The target is a CSD domain-containing protein from Sphingobacteriaceae.

Target sequence: MYTGVIKWYNPIRGFGFIAPDGGKEMVYADNQKLIGIYRRSLVVGTKVRFDLEQGQVGCQATNIVVLNMGFD

Starting antibody Fv, with its heavy (HC) and light (LC) chains each numbered sequentially: VH: QVQLVQSGAEVKKPGASVKVSCKAFGYTFTDYFIHWVRQAPGQGLEWVGWIFIELGETRYAQKFQGRVTMTRDTSISTAYMELSRLRSDDTAVYYCARNLLGGNDGLDSWGQGTMVTVSS VL: DIQMTQSPSSVSASVGDRVTIACQASQYISNKLNWYQQRPGKAPQLLIYAASNLESGVPSRFSGSGSGTDFTLTINSLQPEDFATYYCQQNKKLPWTFGGGTKLEIK

Backbone model:
Amino acid sequence: MYTGVIKWYNPIRGFGFIAPDGGKEMVYADNQKLIGIYRRSLVVGTKVRFDLEQGQVGCQATNIVVLNMGFD
Amino acid sequence: QVQLVQSGAEVKKPGASVKVSCKAFGYTFTDYFIHWVRQAPGQGLEWVGWIFIELGETRYAQKFQGRVTMTRDTSISTAYMELSRLRSDDTAVYYCARNLLGGNDGLDSWGQGTMVTVSS
Amino acid sequence: DIQMTQSPSSVSASVGDRVTIACQASQYISNKLNWYQQRPGKAPQLLIYAASNLESGVPSRFSGSGSGTDFTLTINSLQPEDFATYYCQQNKKLPWTFGGGTKLEIK
């Protein structure tokens, strides 16, 4: 289980990259691997929790969950 | 039309470096990965690595790690592959090819290839 | 690394013939298998992606099948422009790997 922030996202193609907390190597993220897809999915700056696997372009995220950004 | 145009053939001595360019036409360059694939004379195809153009993020095959650097200049729609500490078994045609994840997932357009010859 | 084994390494055939080319992965790759055609002196060209989908502009006489580890490219009614080398390639995980190629020659 890992956490990170959406660094880049292409909404037309449904994929992006996550910058992992504490890590330097970005992680590919496919929108189809997002659990609980909602209006807040894969927006740049969104905090996420995820698992890692080896995939098509290298290390990629699975079981992606959008974390609450908090509220005031 | 989609087109990838590569720089011309290179002849190098062992220990030198080579930098091959790949200029893209006819599509949104920053939406794609550029992969580099090589083919030694009379041999099959070998994957070298990729660069995701928008971010400059790269991944290399382990055998090239430490000797290859892939970069791009989005202002001129050009990707580059530099291979250092050349050896005779680096003699090959080097291809660039594009890949769009979420689409057909294959290498759907290829450059014409750049012959790199490493000889003493 | 996932090894891709192609067979046969070469085949001689006549215009109008039906040819099949086999490709086997050393481990499960689901449908993450692409086929390329390479004419002499030219770059490879994508024929089939995801095991069975024809790339735009590819003639319907080409077809792909298989899943898991065993895949087949079939060419029905060979045409003169089909004499080339064919490569399979897995894109399940890095490094992407290619089969050794099958050279299709005119008989």

All structures and binding effects here are predicted by computation, and none has been measured.

What happens when the starting design takes HC E57L, HC G102K and HC G106Y? Predicted binding is improved, and this design becomes the incumbent. Where glycine had no stable contact, HC K102 in CDR-H3 forms a salt bridge with target D30, hydrogen bonds to N31 and the G14 backbone, and lies against R13. HC L57 in CDR-H2 trades a hydrogen bond to the target M26 backbone for packing against F17, while HC Y106 finds no lasting partner. The lysine's charge pairing plausibly helps, though the round does not isolate it.

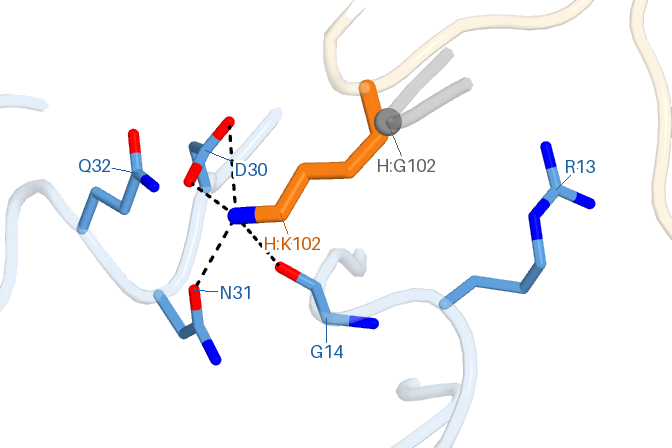
HC G102K is shown with the old residue in gray, the new one in orange, and target R13, G14, D30, N31 and Q32 in blue. The close-ups each come from a single predicted structure, whose polar contacts are dashed; the description keeps to bonds found in a majority of the models.

How does the incumbent respond to HC Y32F, HC L55I, HC R59L and HC K102R? The calculation disfavors the set, so it is dropped. HC R102 keeps the salt bridge with target D30 but loses the hydrogen bond to N31. HC F32 loses target R13, HC I55 loses target F17, and HC position 59 stays peripheral. Even conservative edits can shed contacts.

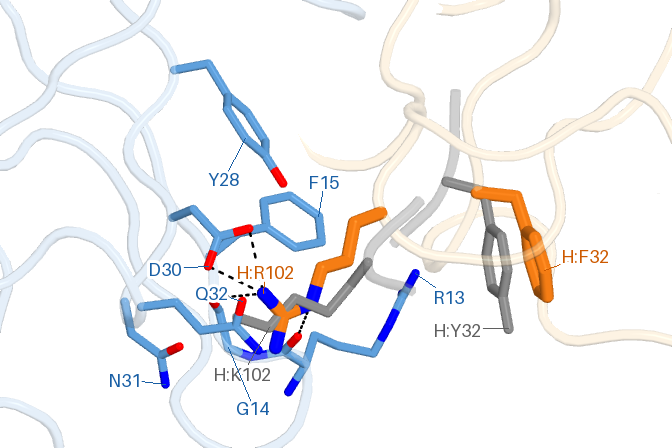
HC K102R and HC Y32F appear with target R13, G14, D30 and N31.

What does LC L94F do on its own? It is predicted to weaken binding, and leucine stays. The ring in CDR-L3 still covers target V57 and G58, and its backbone gains a hydrogen bond to G55. However, HC F33 loses target V57 and LC K32 loses target Q56, suggesting that the added bulk unsettles nearby packing.

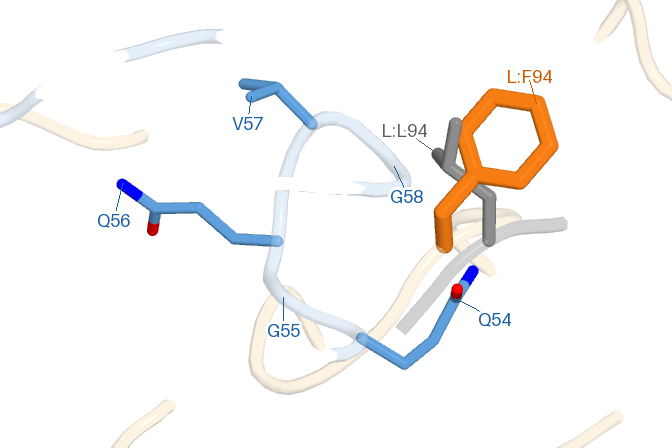
LC L94F is drawn beside target Q54 through G58.

And if the edits are HC L55M, LC K32R and LC N91S? Predicted binding is reduced, and the incumbent stands. HC M55 meets target W8 and F17 as leucine did. Both LC positions loosen their hold on target Q56, one losing packing and the other a hydrogen bond, which may account for the decline.

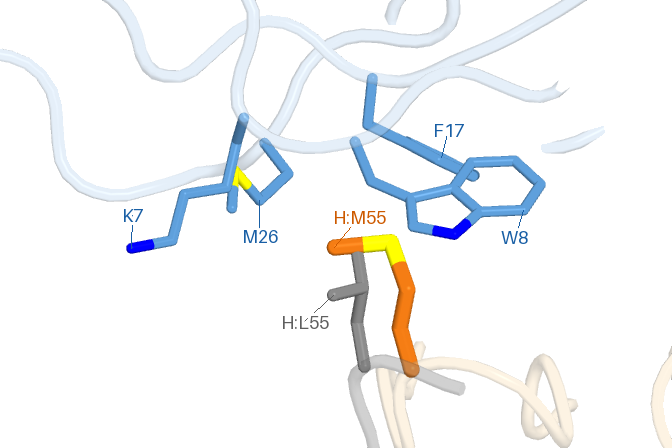
HC L55M appears with target K7, W8, F17 and M26.

What comes of the single CDR-H1 edit HC F29S? The calculation favors it, and it joins the incumbent. Neither side chain has a stable target contact, so the effect is probably indirect, perhaps a shift of the loop. HC D31 now rests against target W8 and R13, and HC L100 gains a backbone hydrogen bond to R13, although other contacts with target R13 and Q56 lapse.

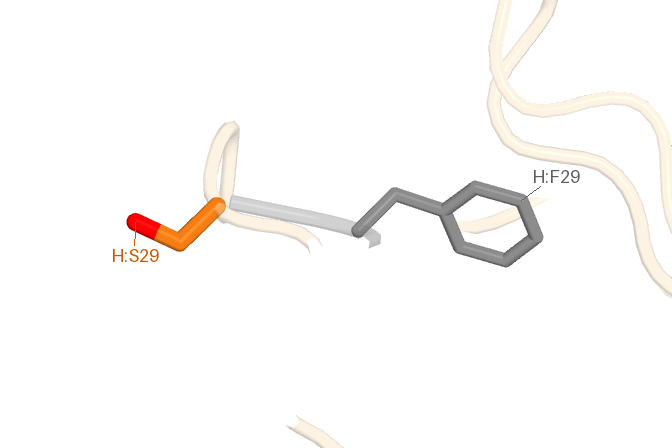
HC F29S is shown with the old binder laid onto the new pose and no target residue close enough to draw.

How do HC N99L, LC N91S, LC K93I and LC W96F fare together? They are predicted to strengthen binding, and all are carried forward. LC F96 packs against target Q56 where tryptophan bonded to its backbone, while the other edited residues make little or no contact. Elsewhere, HC Y27 and HC L100 engage target R13 and HC L101 reaches target F15, as HC D31 and HC F33 give up some contacts. LC N91S has now appeared in both a disfavored and a favored set, so its own effect is unknown.

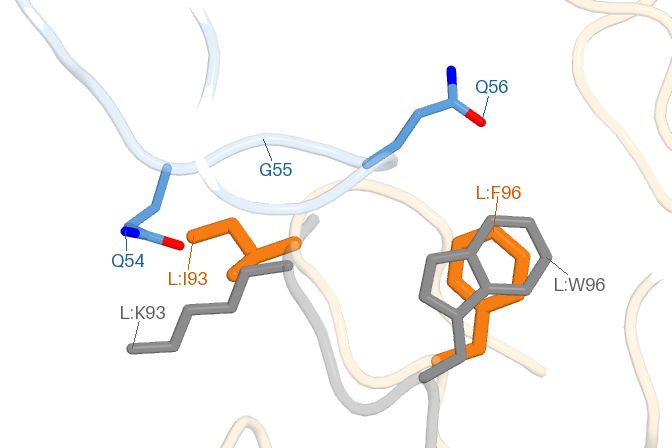
LC K93I and LC W96F are drawn with target Q54, G55 and Q56.

What follows from HC F52M, HC L101D, LC L94N and LC F96S? Predicted binding is greatly reduced, and the edits are discarded. The variant cannot be placed reliably, so only the old contacts offer clues. HC F52 lay against target W8, F15 and F17, HC L101 against target F15, Y28 and V57, and the LC pair along target G55 to G58. Replacing so much aromatic and nonpolar surface probably undermines both patches.

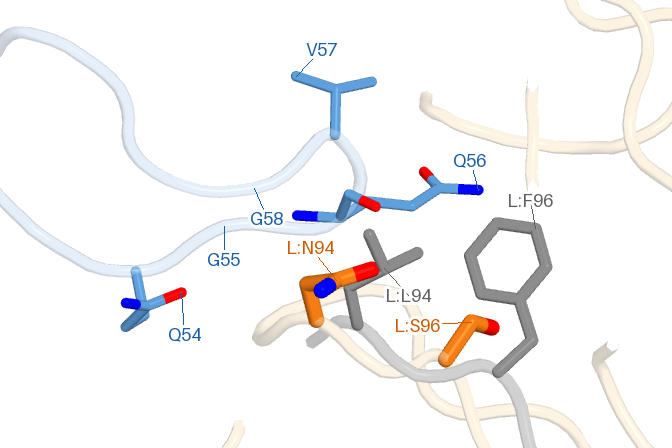
LC L94N and LC F96S appear beside target Q54 through G58.

What about HC W50V, HC L100E, LC K92N and LC L94Q? This round is strongly disfavored by the calculation and leaves the incumbent in place. HC E100 gains a salt bridge with target R13, and both LC positions retain their backbone hydrogen bonds. HC V50, however, loses tryptophan's packing and hydrogen bond with target V57. That seems the likeliest cost, since valine has neither the reach nor the donor group.

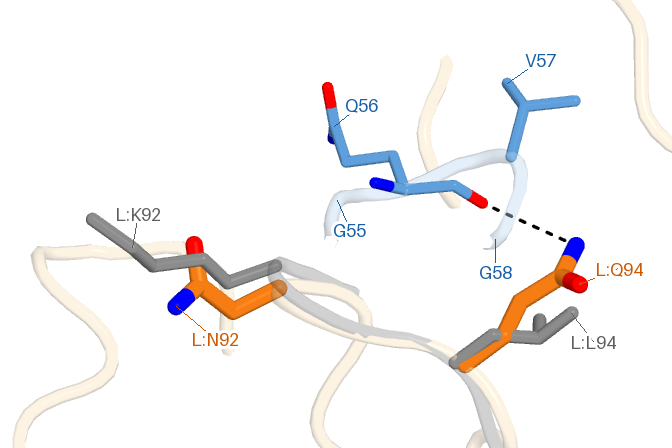
LC L94Q and LC K92N are shown with target G55 through G58.

Where do HC Y27Q, HC D31E, HC F33L and HC L100Y lead? Predicted binding is essentially unchanged, so none is adopted. HC E31 preserves the salt bridge with target R13, and HC Y100 adds a backbone hydrogen bond to it. Meanwhile HC Q27 loses target R13 and HC L33 only grazes target V57. Gains and losses may cancel.

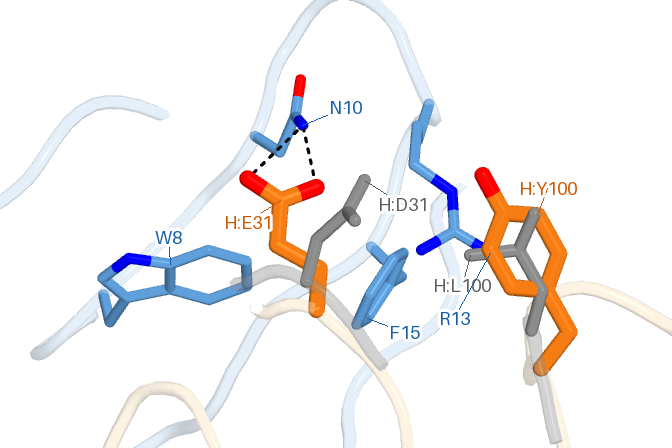
HC D31E and HC L100Y appear with target W8, N10, R13 and F15.

What is the effect of HC D31Q alone? It is predicted to weaken binding, and aspartate is retained. Glutamine still hydrogen bonds to target N10 and adds packing against W8, but a neutral amide cannot form the salt bridge with R13. HC Y27 and HC L100 also lose that arginine, suggesting that the acid helps hold it in place.

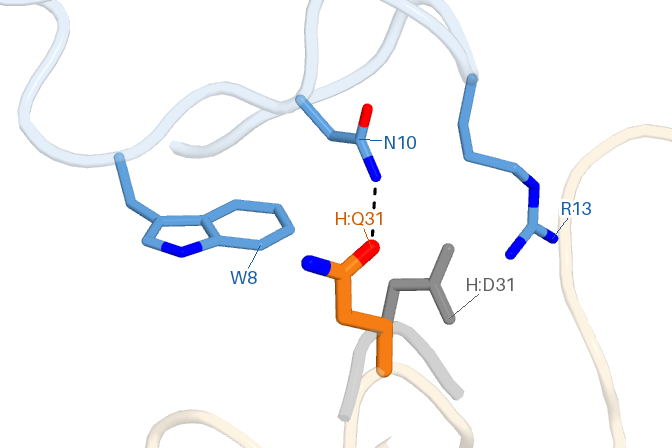
HC D31Q is drawn with target W8, N10 and R13.

How does the design take HC Y27V, HC R59K, HC K102A and LC L94N? Predicted binding is reduced, and the set is left behind. HC A102 can supply neither the salt bridge with target D30 nor the hydrogen bond to N31. HC V27 loses its bond to target R13, and LC N94 no longer packs against target Q56. New contact between HC K59 and target G58 apparently does not compensate.

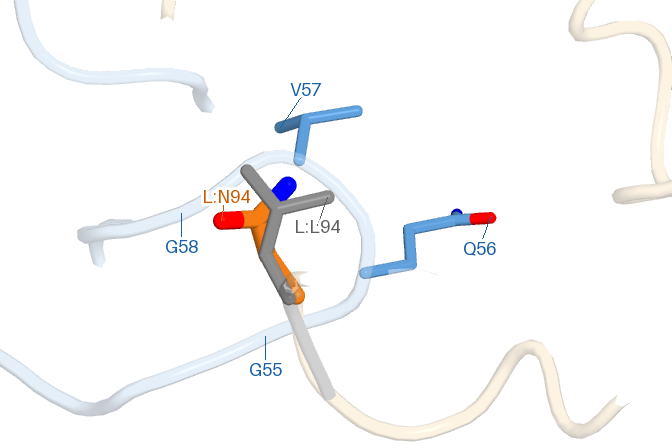
LC L94N appears beside target G55 through G58.

What does the calculation make of LC L94I? Predicted binding is about the same, and the incumbent keeps leucine. Isoleucine reproduces the backbone hydrogen bond with target G55 and the packing along Q56, V57 and G58. Taken with the phenylalanine result, this suggests a site suited to a medium-sized aliphatic side chain.

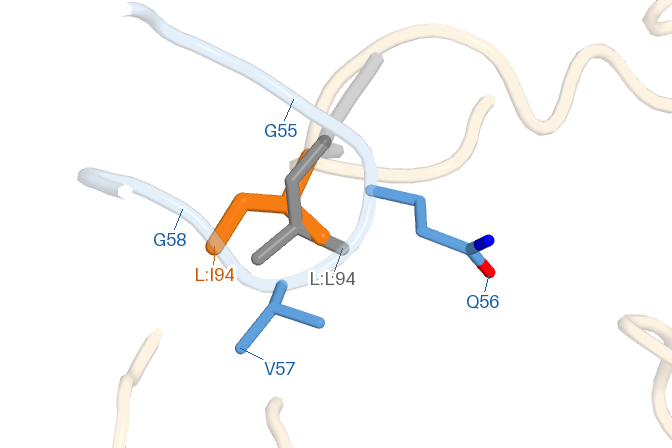
LC L94I is shown with target G55 through G58.

What results from HC D31N, HC L100Q, HC G103A and HC D105S? The combination is disfavored by the calculation and is not kept. HC Q100 and HC S105 gain hydrogen bonds to target R13 and Q56 respectively, while HC A103 has no stable contact. But HC N31 gives up the salt bridge with target R13, and the bond from HC Y27 goes too, echoing HC D31Q.

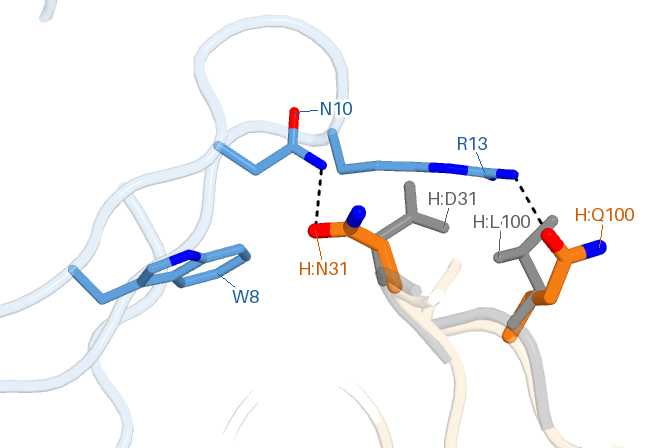
HC D31N and HC L100Q are drawn with target W8, N10 and R13.

How does LC I93V compare with the incumbent? It leaves predicted binding roughly unchanged, so isoleucine remains. Valine settles against target Q54, whereas isoleucine only brushed Q54, G55 and Q56. This contact at the edge of the site seems to count for little.

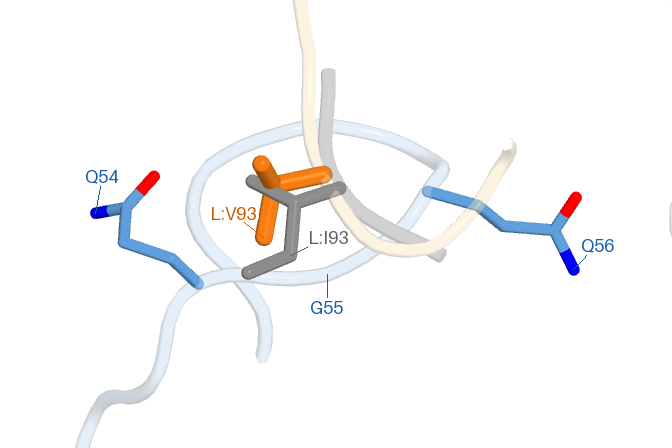
LC I93V appears with target Q54, G55 and Q56.

What happens with HC L55Y, HC L101D and HC K102E? They are predicted to weaken binding sharply and are rejected. HC D101 gains a salt bridge with target R13 but abandons F15, Y28 and V57. HC E102 finds hydrogen bonds to target Y28 and Q56, yet puts a negative charge near D30. HC Y55 exchanges target F17 for M26. Lost nonpolar packing and charge repulsion probably both contribute.

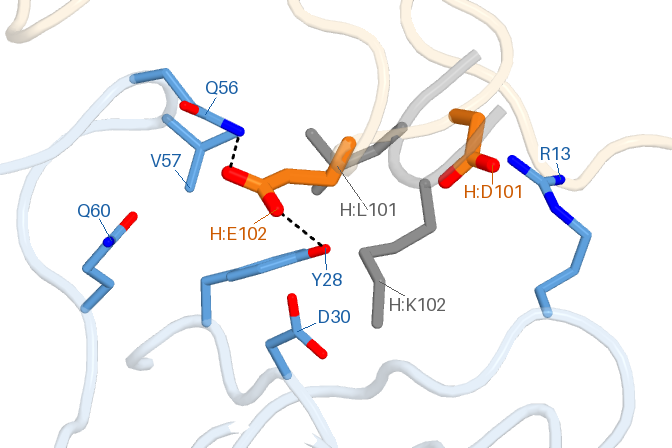
HC K102E and HC L101D are shown with target R13, Y28, D30, Q56 and V57, with the old binder laid onto the new pose.

And with HC F52I, HC L55D and LC L94N? The calculation strongly disfavors them, and the incumbent holds. No dependable structure of the complex emerges, so the new contacts are unknown. HC F52 and HC L55 both covered target W8 and F17, and a smaller side chain and an acid are presumably poor partners for those rings.

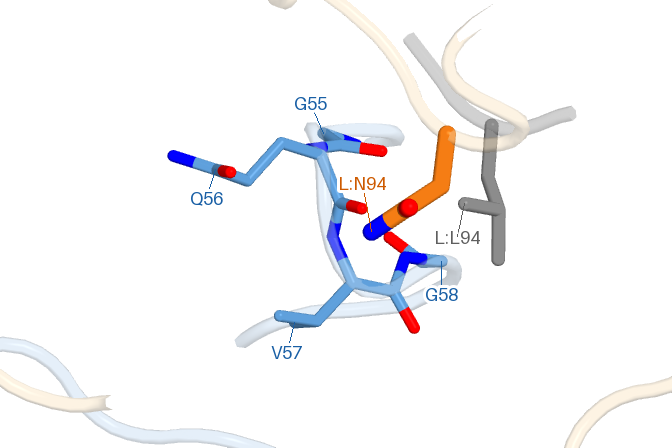
LC L94N is drawn with target G55 through G58, with the variant laid onto the earlier design's pose.

What do HC F52L, HC L101I, LC S91D and LC I93V bring? Predicted binding is reduced, so none goes forward. HC L52 keeps target F17 but loses W8 and F15. That is the likeliest cause, because HC I101 preserves leucine's packing, LC D91 remains marginal at target Q56, and LC I93V made little difference alone.

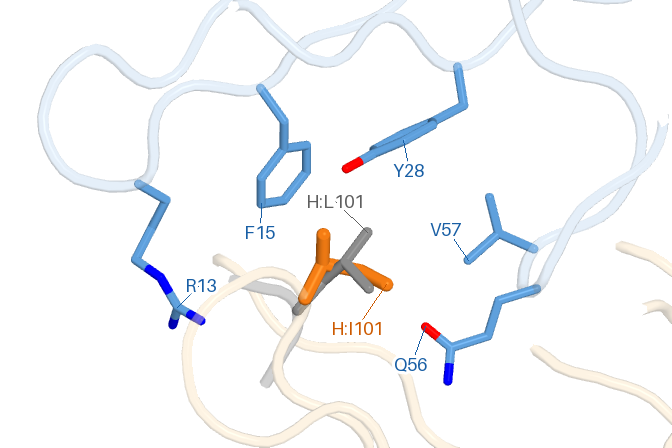
HC L101I appears with target R13, F15, Y28, Q56 and V57.

How does HC F52Y fare by itself? Predicted binding is greatly reduced, and phenylalanine stays. Tyrosine meets the same target residues, W8, F15 and F17, so the contacts do not explain the drop. One possibility is that its hydroxyl is buried without a hydrogen-bonding partner.

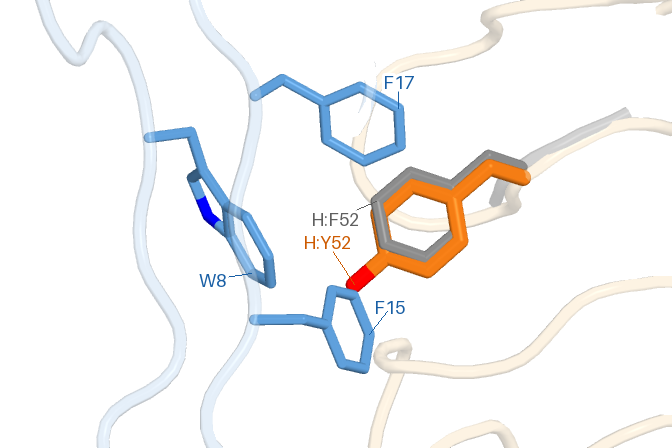
HC F52Y is shown with target W8, F15 and F17.

The best design overall is the incumbent from the sixth round, with greatly improved predicted binding over the start and a confidently modelled interface. It carries HC F29S, E57L, N99L, G102K and G106Y, together with LC N91S, K93I and W96F.

Final sequence: VH: QVQLVQSGAEVKKPGASVKVSCKAFGYTSTDYFIHWVRQAPGQGLEWVGWIFIELGLTRYAQKFQGRVTMTRDTSISTAYMELSRLRSDDTAVYYCARLLLKGNDYLDSWGQGTMVTVSS VL: DIQMTQSPSSVSASVGDRVTIACQASQYISNKLNWYQQRPGKAPQLLIYAASNLESGVPSRFSGSGSGTDFTLTINSLQPEDFATYYCQQSKILPFTFGGGTKLEIK

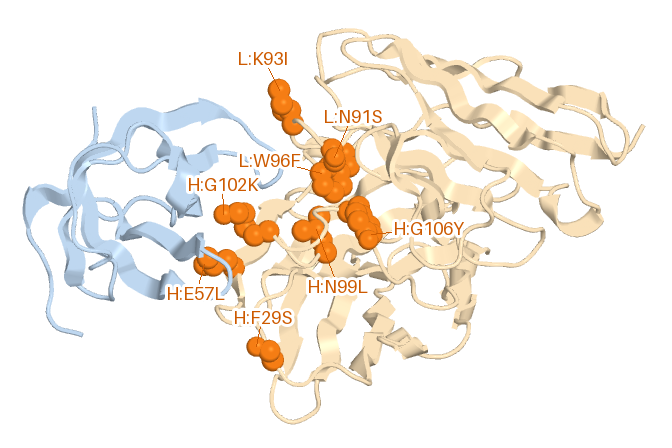
The whole final complex is shown with the target in pale blue, the binder in pale orange, and side chains that differ from the start as orange spheres.

Against this target, the predictions favor nonpolar cover for its aromatic face of W8, F15, F17 and Y28. That means phenylalanine at HC 52, the clearest preference from a single edit, supported by leucines at HC 55, 57 and 101. Along the target loop from G55 to G58, they favor keeping HC W50 against V57, leucine or isoleucine at LC 94, and the backbone hydrogen bonds from LC 92 and 94, with HC F33 and LC F96 adding packing. Around these patches they favor complementary charges: an acid at HC 31 for target R13, and lysine at HC 102 for target D30 and N31.

The predictions argue against tyrosine at HC 52, phenylalanine at LC 94 and a neutral amide at HC 31. With less certainty, because the edits came in groups, they also argue against shrinking HC 50 or 52 and against acids at HC 55, 101 or 102. Variants that gain a salt bridge while losing central nonpolar contacts are strongly disfavored, so the predictions favor preserving that packing first and matching charges around it.